Nanobody design against a Flavobacteriaceae helix-turn-helix domain protein

An asparagine at the end of a helix was the most distinctive residue of this site on a helix-turn-helix domain protein from Flavobacteriaceae, taking hydrogen bonds from two loops of the starting nanobody. All structures and binding outcomes described here were computed, and none was measured.

Target sequence: MKSEIQLSVINIIRELRNDNDLSQAGFADIIGVSYGMIGNIESTKFSHKYTIEQLQKATQFFSFPFERLFMSELEASKNKREVIDLLIERIKIYDR

Starting nanobody: EVQLVESGGGLVQAGGSLRLSCVASGITISGKNLAWYRQPPGNERDWVATISKAGTSYADSVKGRFTVSRDNAKNTLYLQMNSLEPEDTATYYCWDPGSRIWGQGTLVTVSS

Here is the predicted structure of the unmutated complex.
Amino acid sequence: MKSEIQLSVINIIRELRNDNDLSQAGFADIIGVSYGMIGNIESTKFSHKYTIEQLQKATQFFSFPFERLFMSELEASKNKREVIDLLIERIKIYDR
Amino acid sequence: EVQLVESGGGLVQAGGSLRLSCVASGITISGKNLAWYRQPPGNERDWVATISKAGTSYADSVKGRFTVSRDNAKNTLYLQMNSLEPEDTATYYCWDPGSRIWGQGTLVTVSS
């Protein structure tokens, strides 16, 4: 079962994928995962999630700041130290 | 066929302002994530700003000085550049990840 933060991150990536008219298979090719893996990650039925490396590839492709996967626009506008501390905290929760 | 055409570049003195435009055809920009990049002379393209449904984001070097926006009726992406510095000198490109299309770029030269 996916955690709240995992669902939130997955939903952001799914919206980016849909907004750019990419199929699950097309996106799998972009980030270098097997056919069907995106479907498993996006399904509430499974516990699959993106690895941090896969998230970095996805955000690089979409030109989307990595930290915005884990925090709001307002949170990301704080000073660098605050953003880094929050990012570390939320990545730890995501990876549990 | 998807096309992105940038305009609005030119020579400007430090401290000045410019607004760049990127007119899209072959796609509807409403709701898409779109980005501005810049390539300083002799260097790699650097990310500048992104607009998406989730809001806007900026590189640290331009935060507070640059604003990305769009006009859906004109199918146009904008970059408002204020308080320009010589280090902002570059060719500016708009980028659509979904179609993997770059514009041809518009040159901005900031003199001291």
């Amino acid at each position: 079962m996916k955690s709240e933060i995992q669902l939130s991150v997955i939903n952001i990536i799914r919206e980016l994928r849909n907004d750019n008219d990419l199929s699950q298979a097309g996106f799998a090719d972009i980030i270098g995962v097997s056919y069907g893996m995106i479907g498993n990650i996006e399904s509430t039925k499974f516990s699959h999630k993106y690895t941090i490396e896969q998230l970095q590839k996805a955000t690089q492709f979409f030109s989307f700041p990595f930290e915005r996967l884990f925090m709001s626009e307002l949170e990301a506008s704080k000073n660098k130290r605050e953003v880094i501390d929050l990012l570390i905290e939320r990545i730890k929760i995501y990876d549990r | 066929e998807v096309q992105l055409v940038e305009s609005g570049g030119g020579l400007v003195q430090a401290g000045g302002s410019l607004r760049l435009s990127c007119v899209a055809s072959g796609i509807t920009i409403s709701g898409k994530n779109l980005a501005w990049y810049r390539q300083p002379p002799g260097n790699e393209r650097d990310w500048v700003a992104t607009i998406s449904k989730a809001g806007t984001s900026y590189a640290d070097s331009v935060k507070g000085r640059f604003t990305v926006s769009r006009d859906n009726a004109k199918n146009t992406l904008y970059l408002q550049m204020n308080s320009l510095e010589p280090e902002d000198t570059a060719t500016y490109y708009c980028w659509d990840p979904g179609s993997r299309i770059w514009g041809q770029g518009t040159l901005v030269t900031v003199s001291s």

Numbering runs sequentially along each chain and follows no antibody scheme. The asparagine, target N20, bonded to binder K32 and N33 in CDR1 and G98 in CDR3. Target S63 took hydrogen bonds from binder Y37, T50 and W95, while target F61, F62 and P65 offered nonpolar surface.

The first mutant swapped D to F at position 96 in CDR3, where the aspartate had only grazed target N20. Predicted binding was much stronger, and this design became the parent, the base for further swaps. The ring rested against N20, while binder K32 traded its bond to N20 for contact with target D21. Better packing probably helped, as may the removal of a negative charge near target D19 and D21.

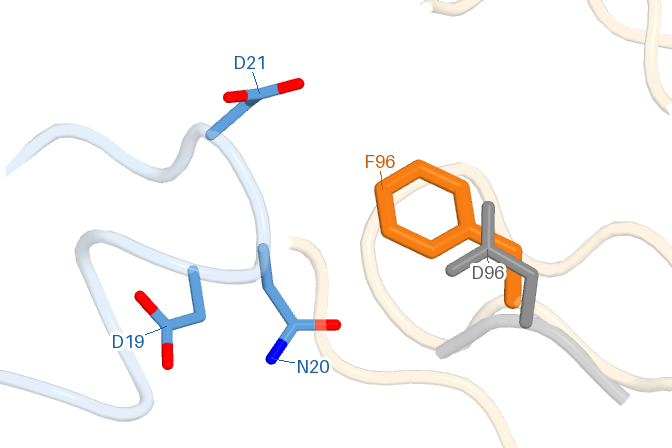
D to F at position 96 beside target D19, N20 and D21, with the old side chain gray, the new one orange and target residues blue. The close-ups each come from a single predicted structure, whose polar contacts are dashed; the text counts only contacts that most of the models share.

The next mutant combined G to R at position 31, S to L at 57 and P to I at 97. The glycine had brushed target D19, the serine had touched target P65 and R68, and the proline had lain against target F61 and F62. It came out far behind in the prediction. Binder R31 formed a salt bridge with D19 and I97 kept both aromatic contacts, but L57 lost the serine's partners and the nanobody shifted. That shift may have outweighed the gains, though no single swap could be blamed.

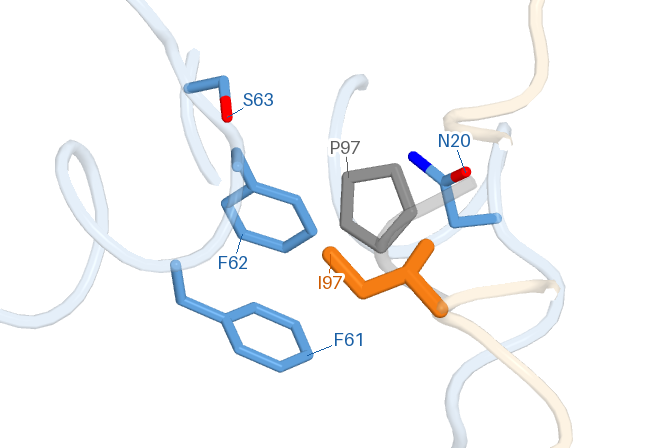
P to I at position 97, with target N20, F61, F62 and S63.

S to Y at position 52 in CDR2 came with P to V at 97 and R to A at 100 in CDR3. The serine had scarcely reached target L16 and D19, the proline had met F61 and F62, and the arginine had leaned on target I30 and F61. Predicted binding was much weaker. The tyrosine engaged target S63 through P65, but the valine lost F61 and the alanine held no lasting contact. Uncovering F61 was a plausible cost.

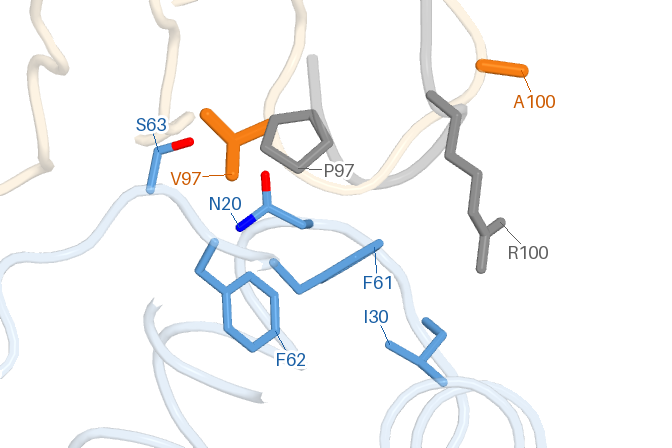
P to V at position 97 and R to A at 100, with target N20, I30, F61 and F62.

K to R at position 32 replaced a lysine that lay against target D21 and paired with its charge. The prediction put this mutant far behind the parent. Arginine kept the salt bridge without the packing, and binder F96 and G98 lost contacts with target N20. Its broader tip apparently fitted this corner poorly.

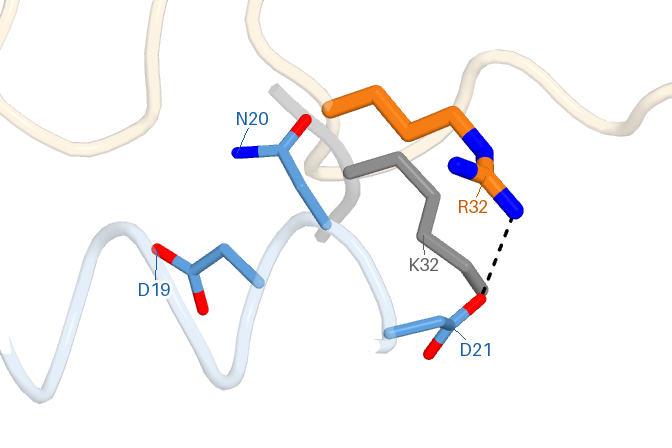
K to R at position 32, with target D19, N20 and D21.

S to Y at position 52 was then tried alone, replacing the faint contacts with target L16 and D19. Predicted binding was essentially unchanged, and the parent stayed. The tyrosine touched target L16 and F64 and bonded to the S63 backbone, but binder K53 lost its packing and salt bridge with D19. Gain and loss may have cancelled.

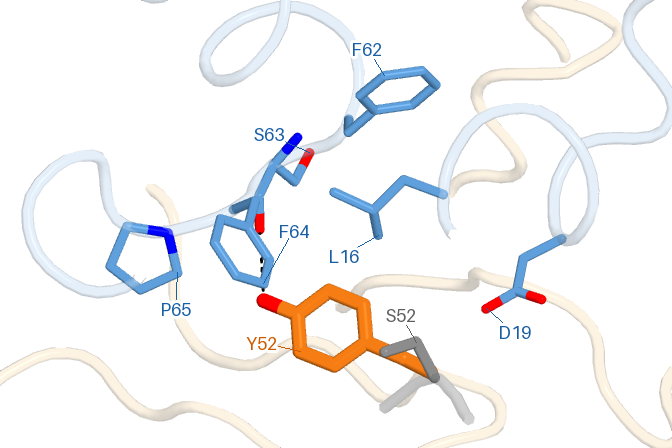
S to Y at position 52, with target L16, D19, S63 and F64.

G to A at position 98 added a methyl group where the binder backbone had bonded to target N20. This mutant came out behind in the prediction. Alanine touched N20 without that hydrogen bond, and binder F96 lost its contact there, suggesting that the methyl unsettled the loop for little return.

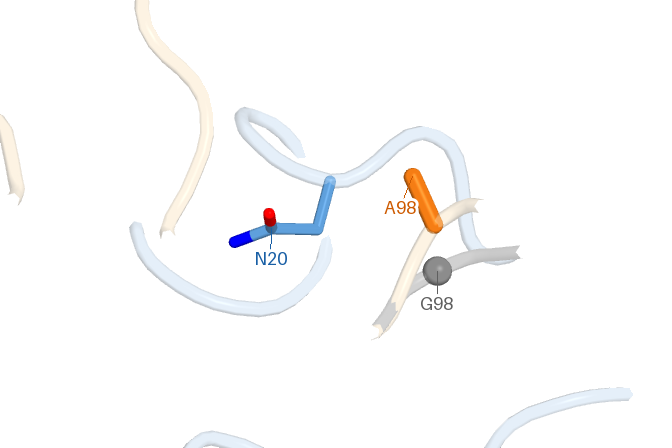
G to A at position 98, with target N20.

Another mutant carried S to R at position 52, F to P at 96 and R to Y at 100. On the target, the old residues had respectively skimmed L16 and D19, rested on N20, and covered I30 and F61. It fell far behind in the prediction, with no reliable placement of the nanobody, so contacts could not explain the result.

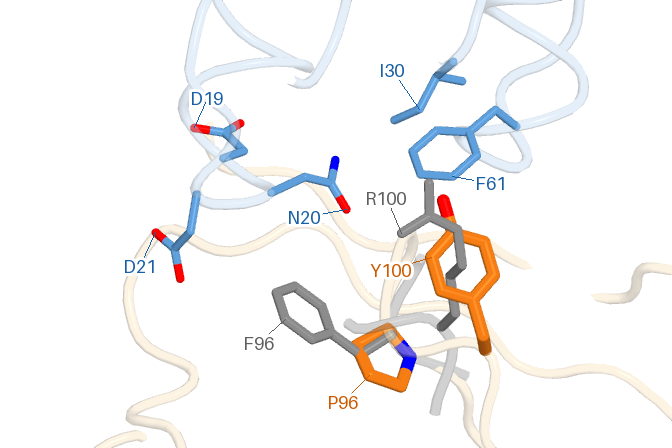
R to Y at position 100 and F to P at 96, laid onto the parent's pose near target N20, I30 and F61.

S to Y at position 52 returned alongside T to R at 56 and G to R at 98. The serine had made little contact, the threonine had grazed target R68 and E73, and the glycine had bonded to target N20. Predicted binding was stronger, and all three swaps passed into the new parent. Binder R98 bonded to the backbone of target N20 and D21 and lay along L22, while Y52 met target F64 and R56 hardly reached E73. Arginine suits the exposed carbonyls at a helix end, making R98 a likely contributor, although this mutant did not isolate it.

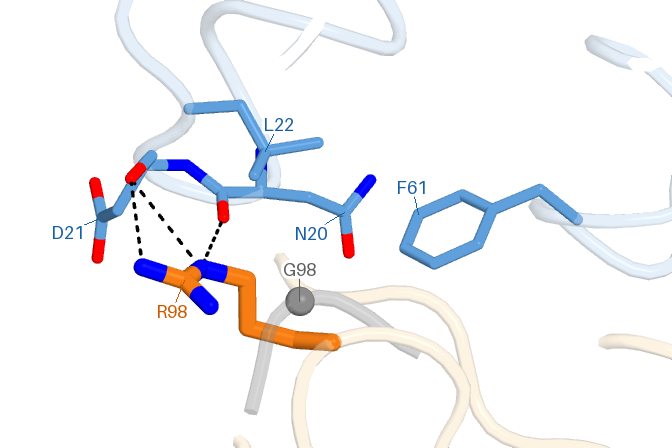
G to R at position 98, with target N20, D21, L22 and F61.

On that parent, K to Y at position 32 joined R to K at 56 and R to F at 98. The lysine had held target N20 and D21, R56 had brushed target E73, and R98 had spanned target N20 to L22. Predicted binding was far weaker, and no dependable complex emerged. Losing two positive charges beside D21 was one possible cause.

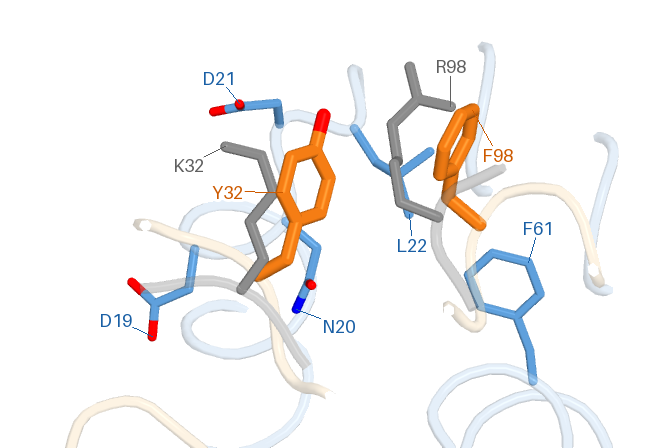
R to F at position 98 and K to Y at 32, laid onto the parent's pose near target N20, D21 and L22.

N to D at position 33 altered a residue that hydrogen bonded to both target N20 and the target F62 backbone. This swap left the design far behind in the prediction, its placement uncertain. Aspartate's side chain cannot donate hydrogen bonds as the amide does, and its charge probably sat poorly near backbone carbonyls.

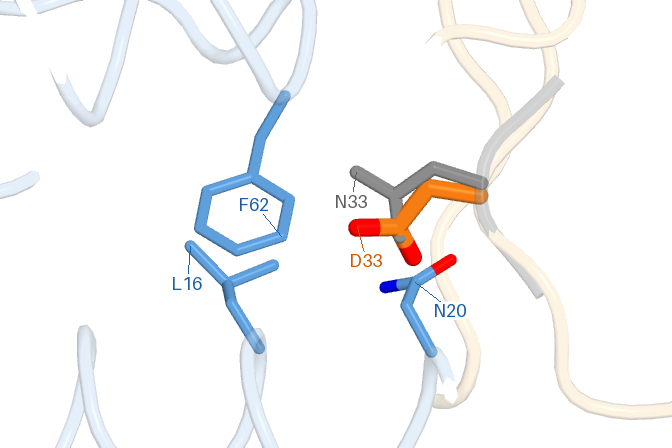
N to D at position 33, laid onto the parent's pose with target L16, N20 and F62.

Next came K to R at position 53, R to N at 56 and W to T at 95. The old residues had touched target D19, grazed target E73 and bonded to target S63, respectively. Much weaker predicted binding followed, without a trustworthy arrangement of the chains. Removing the tryptophan's bulk and bond may have mattered, but the effects could not be separated.

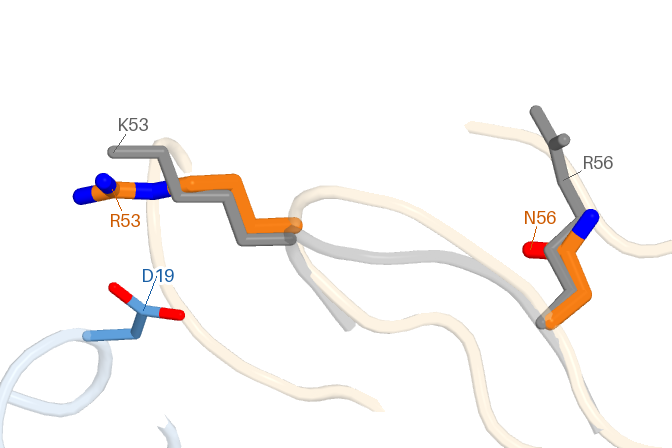
K to R at position 53 and R to N at 56, laid onto the parent's pose with target D19.

K to H at position 53 changed only the CDR2 lysine resting on target D19. The mutant came out far behind in the prediction and had no well-defined binding mode. A shorter, mostly neutral histidine presumably suited that acidic neighbor less well.

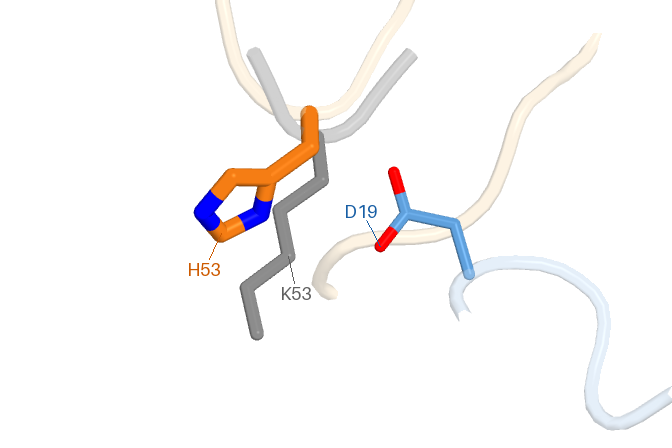
K to H at position 53, with target D19.

Also in CDR2, T to N at position 50 accompanied R to N at 56 and S to I at 57. The threonine had bonded to the target S63 backbone, the arginine had skimmed target E73, and the serine had touched target P65. Predicted binding was much weaker. The complex was too uncertain to read, so crowding against this target loop remained a guess.

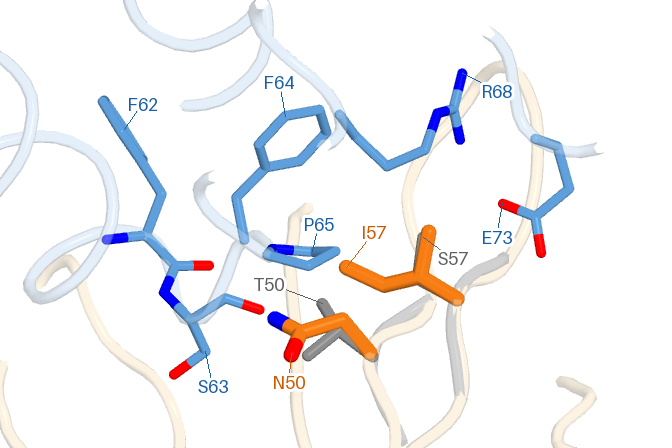
S to I at position 57 and T to N at 50, laid onto the parent's pose near target S63, P65 and R68.

K to H at position 32 replaced the lysine that touched target N20 and formed a salt bridge with D21. In the prediction it ended far behind. Histidine still touched N20 and bonded to the target D19 backbone, but the bridge vanished and binder R98 lost target L22. Together with the arginine swap, this suggested that both lysine's charge and its shape mattered.

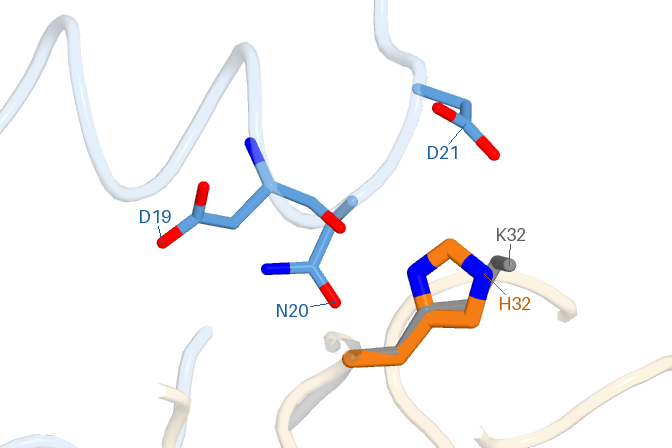
K to H at position 32, with target D19, N20 and D21.

R to N at position 98 shortened the side chain spanning target N20, D21 and L22. Predicted binding became far weaker. Asparagine kept only the N20 backbone bond, and binder W95 lost its bond to target S63. Salt bridges gained elsewhere did not compensate, which pointed to the value of arginine's reach.

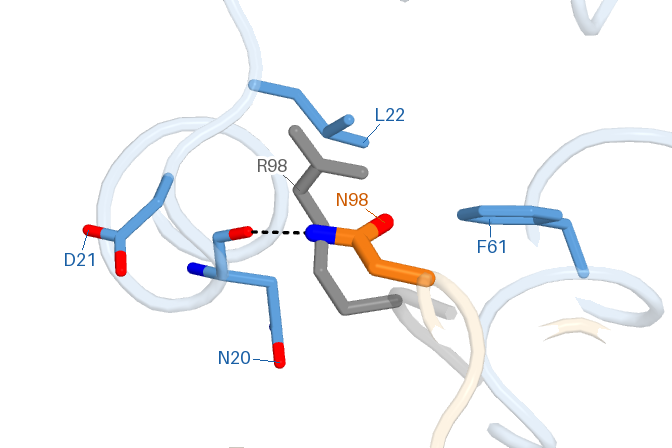
R to N at position 98, with target N20, D21, L22 and F61.

G to L at position 31 was combined with R to K at 98 and R to H at 100. The glycine had brushed target D19, R98 had held target N20 to L22, and R100 had rested on target F61. This mutant came out far behind in the prediction. Leucine added little, lysine kept D21 and L22 but missed N20, and histidine found no stable partner. Binder W95 again lost its bond to target S63, and any of these losses could have contributed.

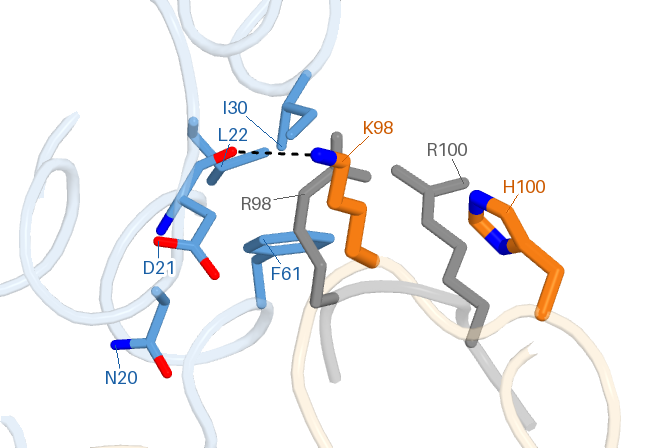
R to K at position 98 and R to H at 100, with target N20, D21, L22, I30 and F61.

The best design overall carried S to Y at position 52, T to R at 56, D to F at 96 and G to R at 98. Its predicted binding was far stronger than that of the starting nanobody, and its interface was modelled with confidence.

Final nanobody: EVQLVESGGGLVQAGGSLRLSCVASGITISGKNLAWYRQPPGNERDWVATIYKAGRSYADSVKGRFTVSRDNAKNTLYLQMNSLEPEDTATYYCWFPRSRIWGQGTLVTVSS

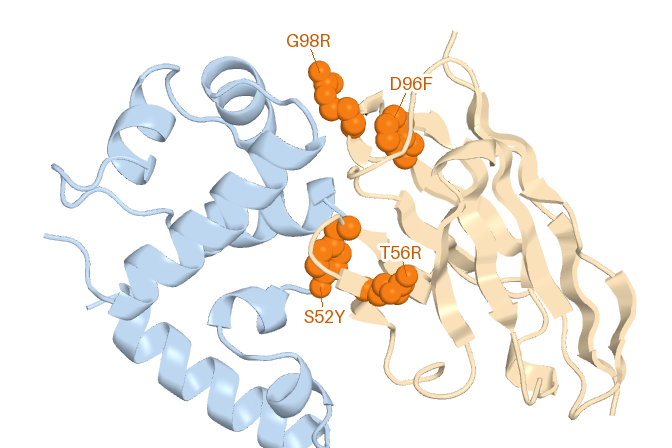
The whole final complex, with the target pale blue, the binder pale orange and side chains that differ from the start as orange spheres.

The predictions favored a binder that held both the target helix end at D19 to L22 and the target stretch from F61 to P65. At the helix end they favored lysines at binder positions 32 and 53, an asparagine at 33 that also bridged to target F62, and a long, bond-donating arginine at 98. Phenylalanine in place of aspartate at 96 gave the clearest gain, although its direct contact did not persist in the final model. The other stretch was held by hydrogen bonds from binder Y37, T50 and W95 and by packing from W47, Y52, S57, P97 and R100, of which only position 52 was tested alone. The predictions argued against an acid at 33, against replacing either lysine even with a similar residue, and, less certainly, against trimming the side chains that covered target F61.